The target is an AbrB/MazE/SpoVT family DNA-binding domain-containing protein from Chloroflexota, or possibly one domain of it. Its binding site combines a helix face bearing leucines and charged residues with neighbouring strands and loops.

Target sequence: MERAHQTISGDGLQIPLPLMQRYGLQPGAQVVLELGVEGIRVLPALAHRAKIESRALRHLLRHLGDAVTIEARQREDAWRVTVFASDSLRPIGELIYDLAGDFLEKPSTPLETMRRRAVEVMGDQ

The starting design is a 73-residue minibinder: SDEEILEEIRSKLQEFAKKKGLPPEAFMIIYDDESGRYILAKLNSKGRLAPVFSDEVTAEELREKVLEYIKNN

A model of the two together, with the target as the first chain:
Amino acid sequence: MERAHQTISGDGLQIPLPLMQRYGLQPGAQVVLELGVEGIRVLPALAHRAKIESRALRHLLRHLGDAVTIEARQREDAWRVTVFASDSLRPIGELIYDLAGDFLEKPSTPLETMRRRAVEVMGDQ
Amino acid sequence: SDEEILEEIRSKLQEFAKKKGLPPEAFMIIYDDESGRYILAKLNSKGRLAPVFSDEVTAEELREKVLEYIKNN
Repeated sequence: MERAHQTISGDGLQIPLPLMQRYGLQPGAQVVLELGVEGIRVLPALAHRAKIESRALRHLLRHLGDAVTIEARQREDAWRVTVFASDSLRPIGELIYDLAGDFLEKPSTPLETMRRRAVEVMGDQ
Repeated sequence: SDEEILEEIRSKLQEFAKKKGLPPEAFMIIYDDESGRYILAKLNSKGRLAPVFSDEVTAEELREKVLEYIKNN
């Protein structure tokens, strides 16, 4: 574990660029701030996207099979993973994750709905 | 180590992608920190990810599957 001491100013907390670059953060890079009871974590958006993509693909492989494609997009308060049947133009559903990467079942499309829509989409071809 | 195996796989996939006229980032190895296993995904021209194999695999299994995939494609 590495520690660095910084002081908060009227401009907030500034992390020296060399420290940021050691963790793959360049000027202009997007980050995710995880706000928890233990403190604040700063994460690269691309690394966090890959975590969401992995969790979504694992879920889909386990329950729908490999005839799926996904598109992950970050929104203000959540990740939305749009699910497609193979290369279909219409999506079959969405998997929603919070910014910490935990699955949100309620706003997500149920698996049975995605299964039914996949049959409908593949049947239209 | 996993890192050595993964670097070998990345190098082979990048060379394969170039040979096929695909972008060098067409293939992505995604780590699942819950299972400790890997998913190989392919980014298509629409910006969507598709799994290349049906299961999550260890690094050693991934190397075997990738070598077979490259041989057969």

At the start, the binder's first two strands set Ile30, Asp32 and Ile39 against the target helix. Its third strand carries Arg48, Leu49 and Pro51 and pairs with the backbone of target Ile70. All structures and binding effects described here, however plausible, are computed rather than measured.

The first mutant has histidine in place of Pro51, and the predicted effect is beneficial. Proline rests on target Leu61, Asp66 and Val68. Histidine trades Val68 for target Leu57 and hydrogen-bonds to that residue's backbone, which proline, lacking a donor, cannot do. Binder Met28 and Ile30 also gain helix contacts, and together these changes probably outweigh a lost salt bridge between binder Glu34 and target Arg58. His51 is carried forward.

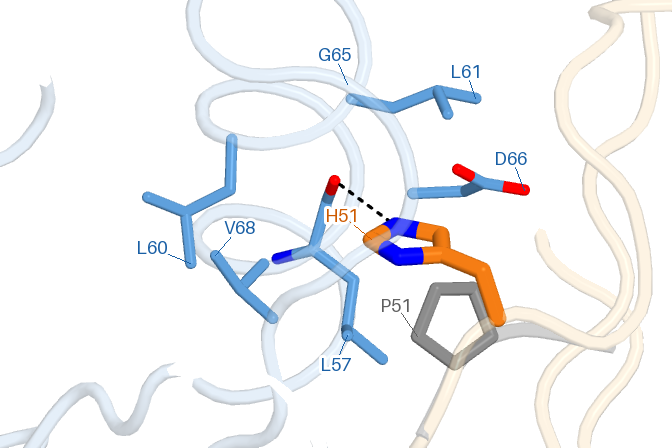
Histidine (orange) in place of Pro51 (gray), with target residues including Leu57, Leu61, Asp66 and Val68 in blue. Each close-up shows one of several predicted models, with close polar atoms joined by dashes; the text follows the consensus of the predictions, so the two can differ.

The mutant with lysine in place of Arg48 and asparagine in place of Phe53 should bind far less tightly than the best design so far. Arg48 lies across target Thr69, Ile70 and Phe84 and hydrogen-bonds to the backbone of target Ser88, while Phe53 only grazes target Leu61 and Asp66. No reliable complex emerges for the mutant, and either substitution could be responsible.

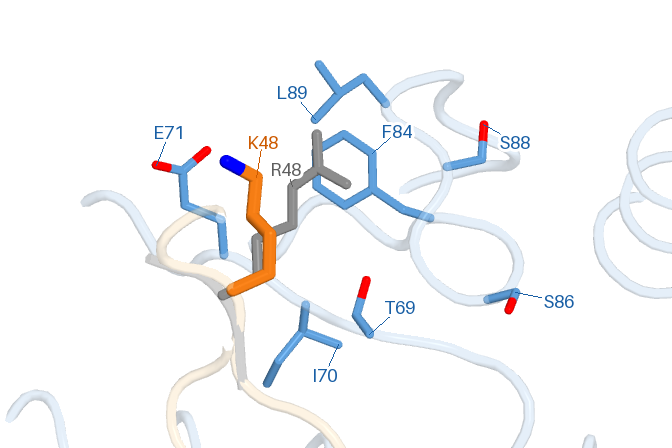
Lysine in place of Arg48, near target Thr69, Ile70, Phe84 and Ser88.

With tryptophan in place of Ile30 and tyrosine in place of Lys46, we expect much weaker binding. Ile30 fits against target Ser54 and Leu57, whereas Lys46 only brushes target Asp87 and Leu89. The mutant cannot be placed with confidence. Tryptophan may crowd the helix, but its effect is inseparable from that of tyrosine.

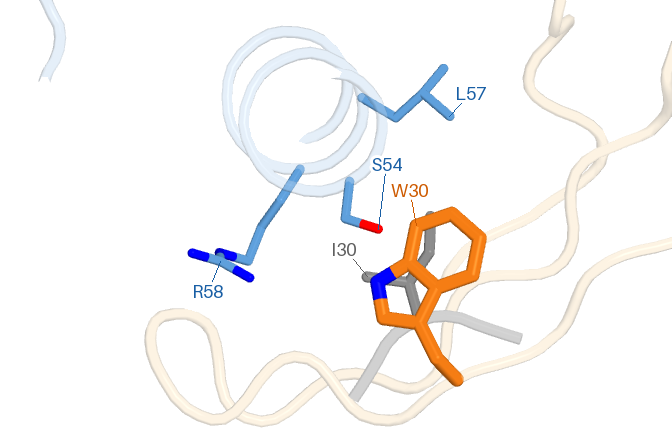
Tryptophan in place of Ile30, laid onto the earlier design's pose beside target Ser54, Leu57 and Arg58.

Carrying tryptophan in place of Leu49, the binder is predicted to bind better than the best design so far. Both residues contact target Glu53, Leu57 and Ile70 and keep the backbone pairing. Tryptophan adds a hydrogen bond to Glu53, so its broad ring and NH group appear to suit this partly nonpolar, partly acidic patch. Binder Met28 meanwhile shifts from target Ala50 and Glu53 to Ser54. Trp49 is retained.

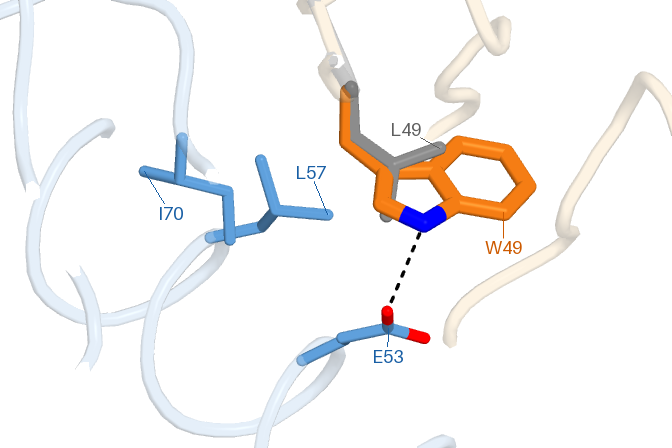
Tryptophan in place of Leu49, with target Glu53, Leu57 and Ile70.

For valine in place of Met28, the computed effect is strongly detrimental. Methionine reaches target Ser54, but valine makes no lasting contact with the target. The short, branched side chain probably cannot span the gap to the helix.

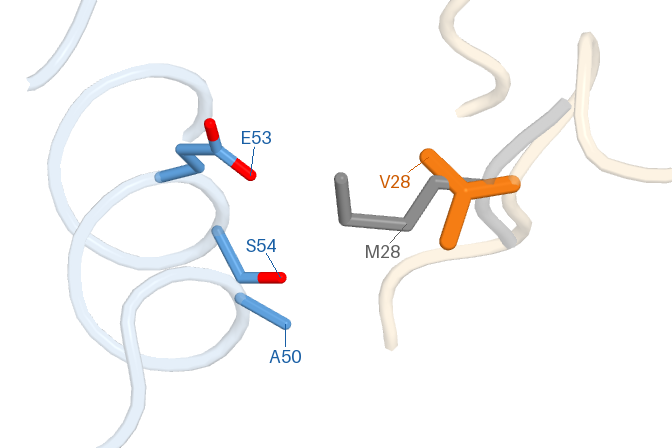
Valine in place of Met28, near target Ala50, Glu53 and Ser54.

A mutant with serine in place of Ala50 and aspartate in place of Glu56 should bind about as well as the best design so far. Serine, like alanine, only skims target Val68 and Thr69. The shorter aspartate gives up the salt bridge to target Arg62, and binder Asn44 loses its hydrogen bond to target Asp87. Neither interaction seems essential here, and the pair is not kept.

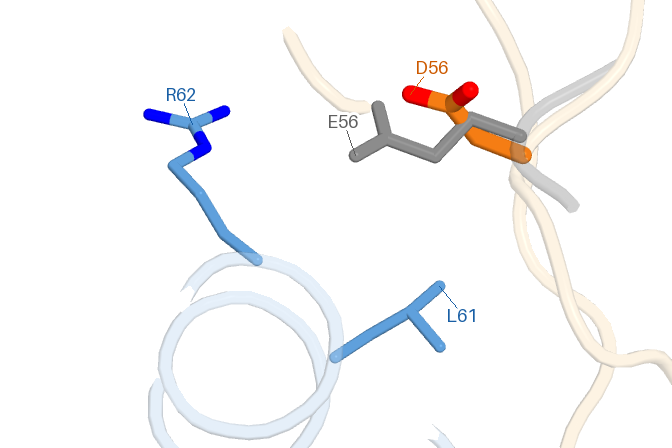
Aspartate in place of Glu56, with target Leu61 and Arg62.

For methionine in place of Phe53, we expect binding on par with the best design so far. Both side chains are large and nonpolar, and both make only glancing contact with target Leu61 and Asp66. The binder keeps Phe53.

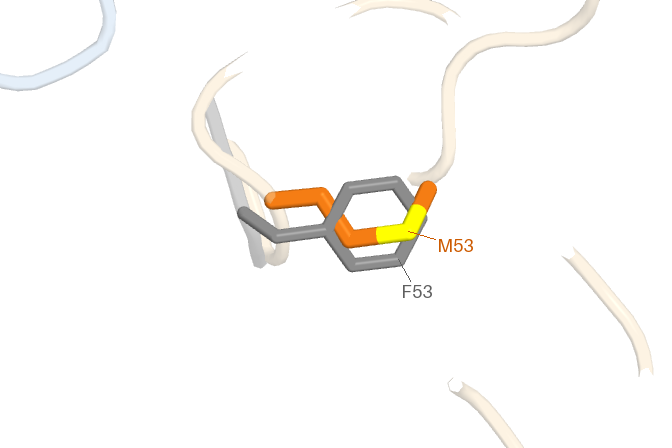
Methionine in place of Phe53, with no target residue close enough to be drawn.

Carrying glutamate in place of Asp33 and proline in place of Glu56, the binder is modelled to bind better. Position 33 has no persistent target contact before or after. Proline exchanges the salt bridge with target Arg62 for nonpolar contact with target Leu61, and binder Ser54 now hydrogen-bonds to target Asp66 instead of merely resting on it. Proline may also stiffen its loop, although neither substitution is tested alone. Both are carried forward.

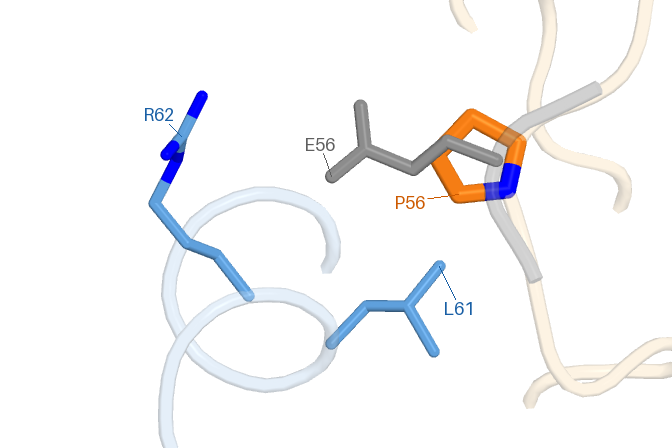
Proline in place of Glu56, with target Leu61 and Arg62.

Aspartate in place of Ala50 is predicted to be detrimental. It sits more closely on target Thr69 than alanine does, and binder Asp32 gains a salt bridge to target Arg58, so the contacts do not explain the decline. One possibility is that aspartate is poorly suited to a strand.

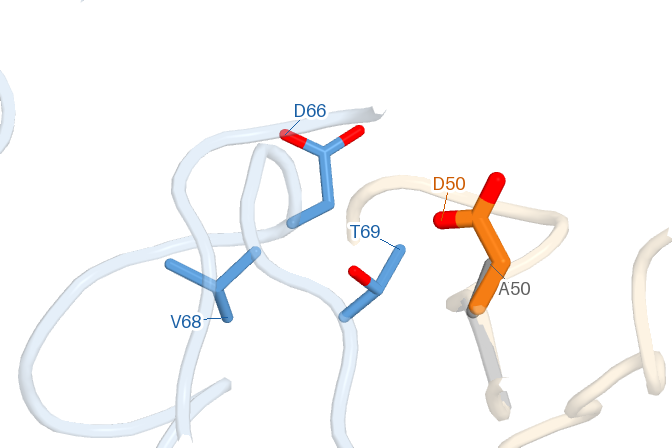
Aspartate in place of Ala50, near target Asp66, Val68 and Thr69.

The mutant with lysine in place of Phe53 should bind much less tightly than the best design so far. Lysine keeps a marginal contact with target Asp66 and loses the one with target Leu61, a small change for so large an effect. Since methionine is tolerated, this binder loop may need a nonpolar side chain to hold its shape.

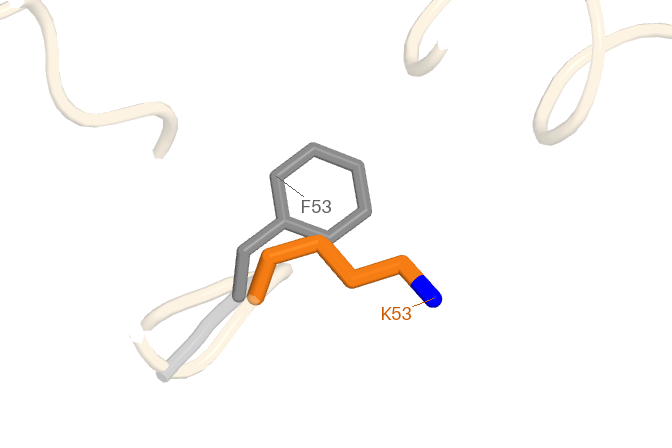
Lysine in place of Phe53, with no target residue near enough to appear.

With isoleucine in place of Arg48, we expect far weaker binding. No dependable bound arrangement is found, and this time position 48 alone has changed. Isoleucine presumably lacks the reach to cover target Thr69, Ile70 and Phe84, and its side chain cannot hydrogen-bond to the backbone of target Ser88.

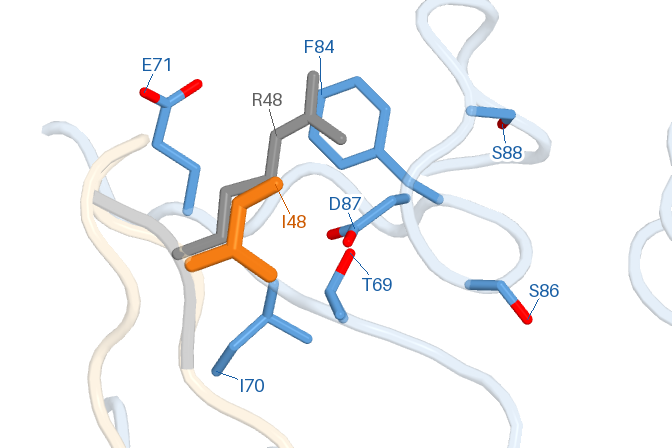
Isoleucine in place of Arg48, laid onto the earlier design's pose near target Thr69, Ile70, Phe84 and Ser88.

Carrying aspartate in place of Tyr31, the binder is predicted to bind like the best design so far. A faint contact with target Arg58 becomes a backbone hydrogen bond, and binder Glu33 forms a salt bridge to the same arginine. However, binder Asp32 loses its contact there and binder Glu34 loses its salt bridge to target Arg62. These changes appear to cancel, and Tyr31 stays.

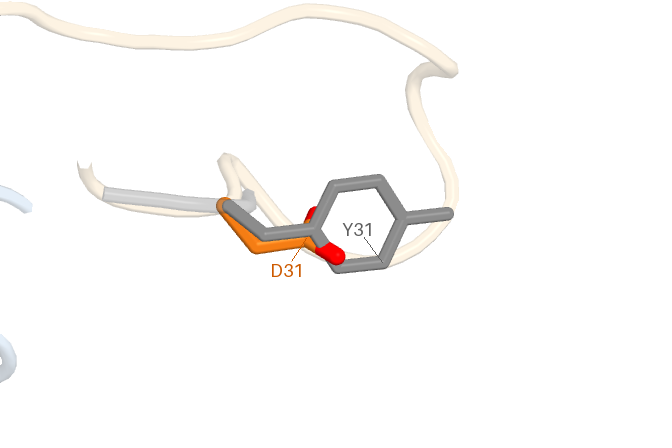
Aspartate in place of Tyr31, with no target residue within drawing range.

The computed verdict on leucine in place of Ile30 is unfavourable. Both isomers lie against target Ser54 and Leu57, so the contacts offer no explanation. The branching of isoleucine may better support the binder's first strand.

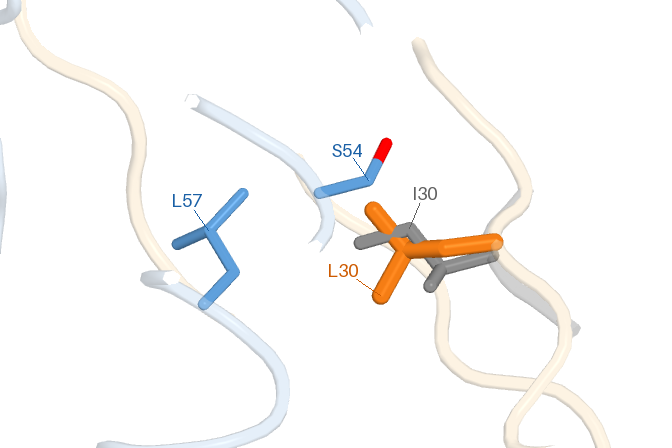
Leucine in place of Ile30, with target Ser54 and Leu57.

A mutant with phenylalanine in place of Ile30 and glycine in place of Arg48 should bind far less tightly. It yields no trustworthy complex. Glycine removes the side chain that reaches target Phe84 and Ser88, while phenylalanine adds bulk beside the target helix. The result agrees with earlier losses at both positions, but their shares are unknown.

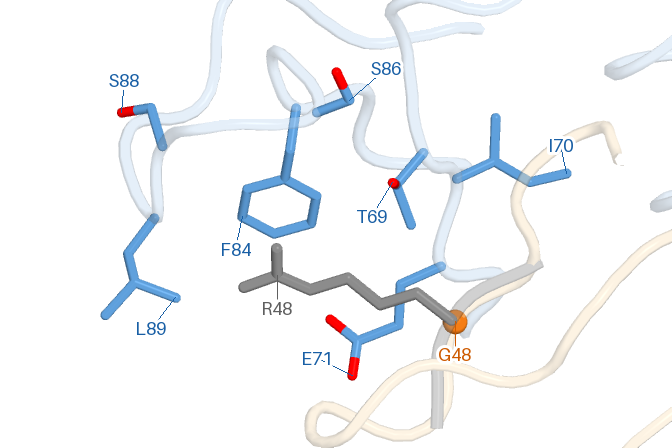
Glycine in place of Arg48, near target Thr69, Ile70, Phe84 and Ser88.

For leucine in place of Trp49, we expect much weaker binding than for the best design so far. This reversion preserves the backbone pairing and the contacts with target Glu53, Leu57 and Ile70, but removes the hydrogen bond to Glu53. New contacts from binder Met28 to target Ala50 and from binder Tyr31 to target Arg58 do not compensate. The hydrogen bond, the larger ring surface or both probably account for tryptophan's advantage.

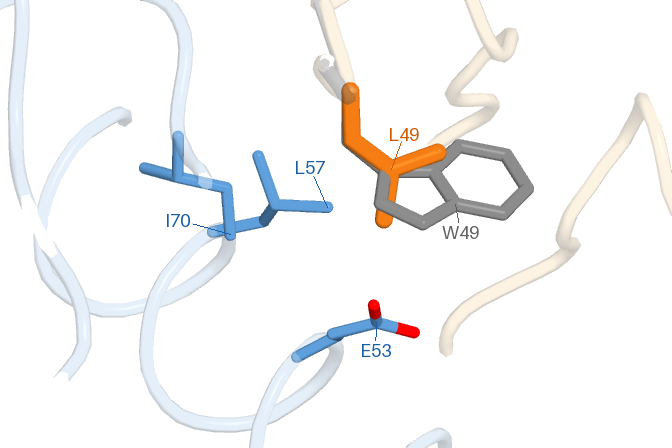
Leucine in place of Trp49, with target Glu53, Leu57 and Ile70.

Carrying arginine in place of Lys46, the binder has essentially unchanged predicted affinity. Lysine hydrogen-bonds to the backbone of target Asp87, whereas arginine forms a salt bridge with that residue and also leans on target Leu89. Such loop contacts may be too exposed to water to add much, and the substitution is not adopted.

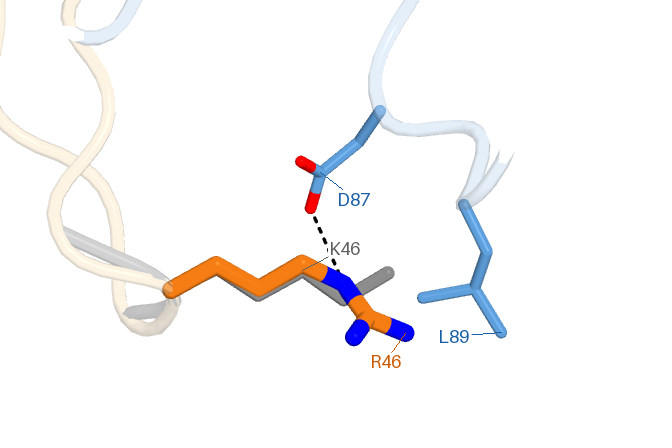
Arginine in place of Lys46, with target Asp87 and Leu89.

Histidine in place of Lys46 is computed to be inconsequential. The shorter side chain makes no stable target contact, while binder Arg48 picks up a hydrogen bond to the backbone of target Asp87. The lysine's contact thus seems replaceable, though Lys46 remains.

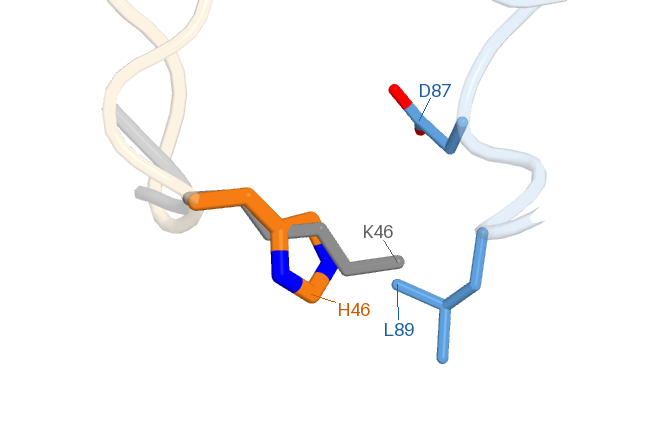
Histidine in place of Lys46, with target Asp87 and Leu89.

The best design overall has glutamate in place of Asp33, tryptophan in place of Leu49, histidine in place of Pro51 and proline in place of Glu56. It is predicted to bind far better than the starting design, and its interface is modelled with confidence.

Final sequence: SDEEILEEIRSKLQEFAKKKGLPPEAFMIIYDEESGRYILAKLNSKGRWAHVFSDPVTAEELREKVLEYIKNN

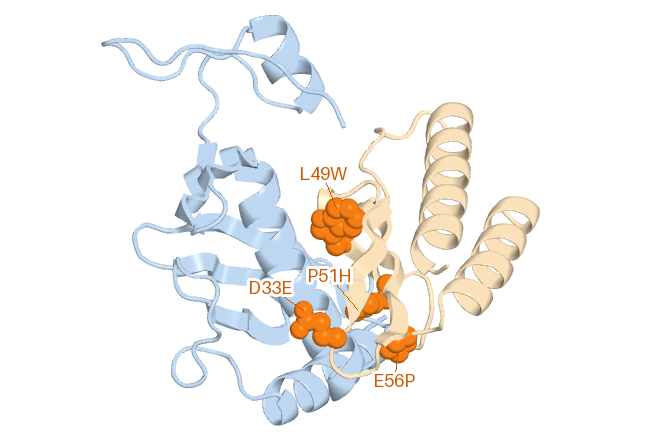
The whole final complex, with the target in pale blue, the binder in pale orange and the substituted side chains Glu33, Trp49, His51 and Pro56 as orange spheres.

For this target, the predictions favor a binder strand that pairs with the backbone of target Ile70 and bears side chains able both to pack and to hydrogen-bond. Arginine at binder position 48 reaches target Phe84 and the Ser88 backbone, tryptophan at 49 covers target Leu57 and Ile70 while bonding to Glu53, and histidine at 51 engages target Leu61 and the Leu57 backbone. Facing the target helix, they favor isoleucine at binder position 30 and the long methionine at 28, alongside the untested Ile39. In the binder loop after the third strand, they favor a large nonpolar residue at 53 and proline at 56, the latter supported only together with Glu33.

The substitutions to avoid are isoleucine at 48, leucine at 49 or 30, valine at 28, aspartate at 50 and lysine at 53. Lysine or glycine at 48 and aromatic residues at 30 are also suspect, though they appear only in double mutants. Binder positions 31 and 46 tolerate the single substitutions tried, and new salt bridges to target Arg58 or Asp87 bring no predicted net gain.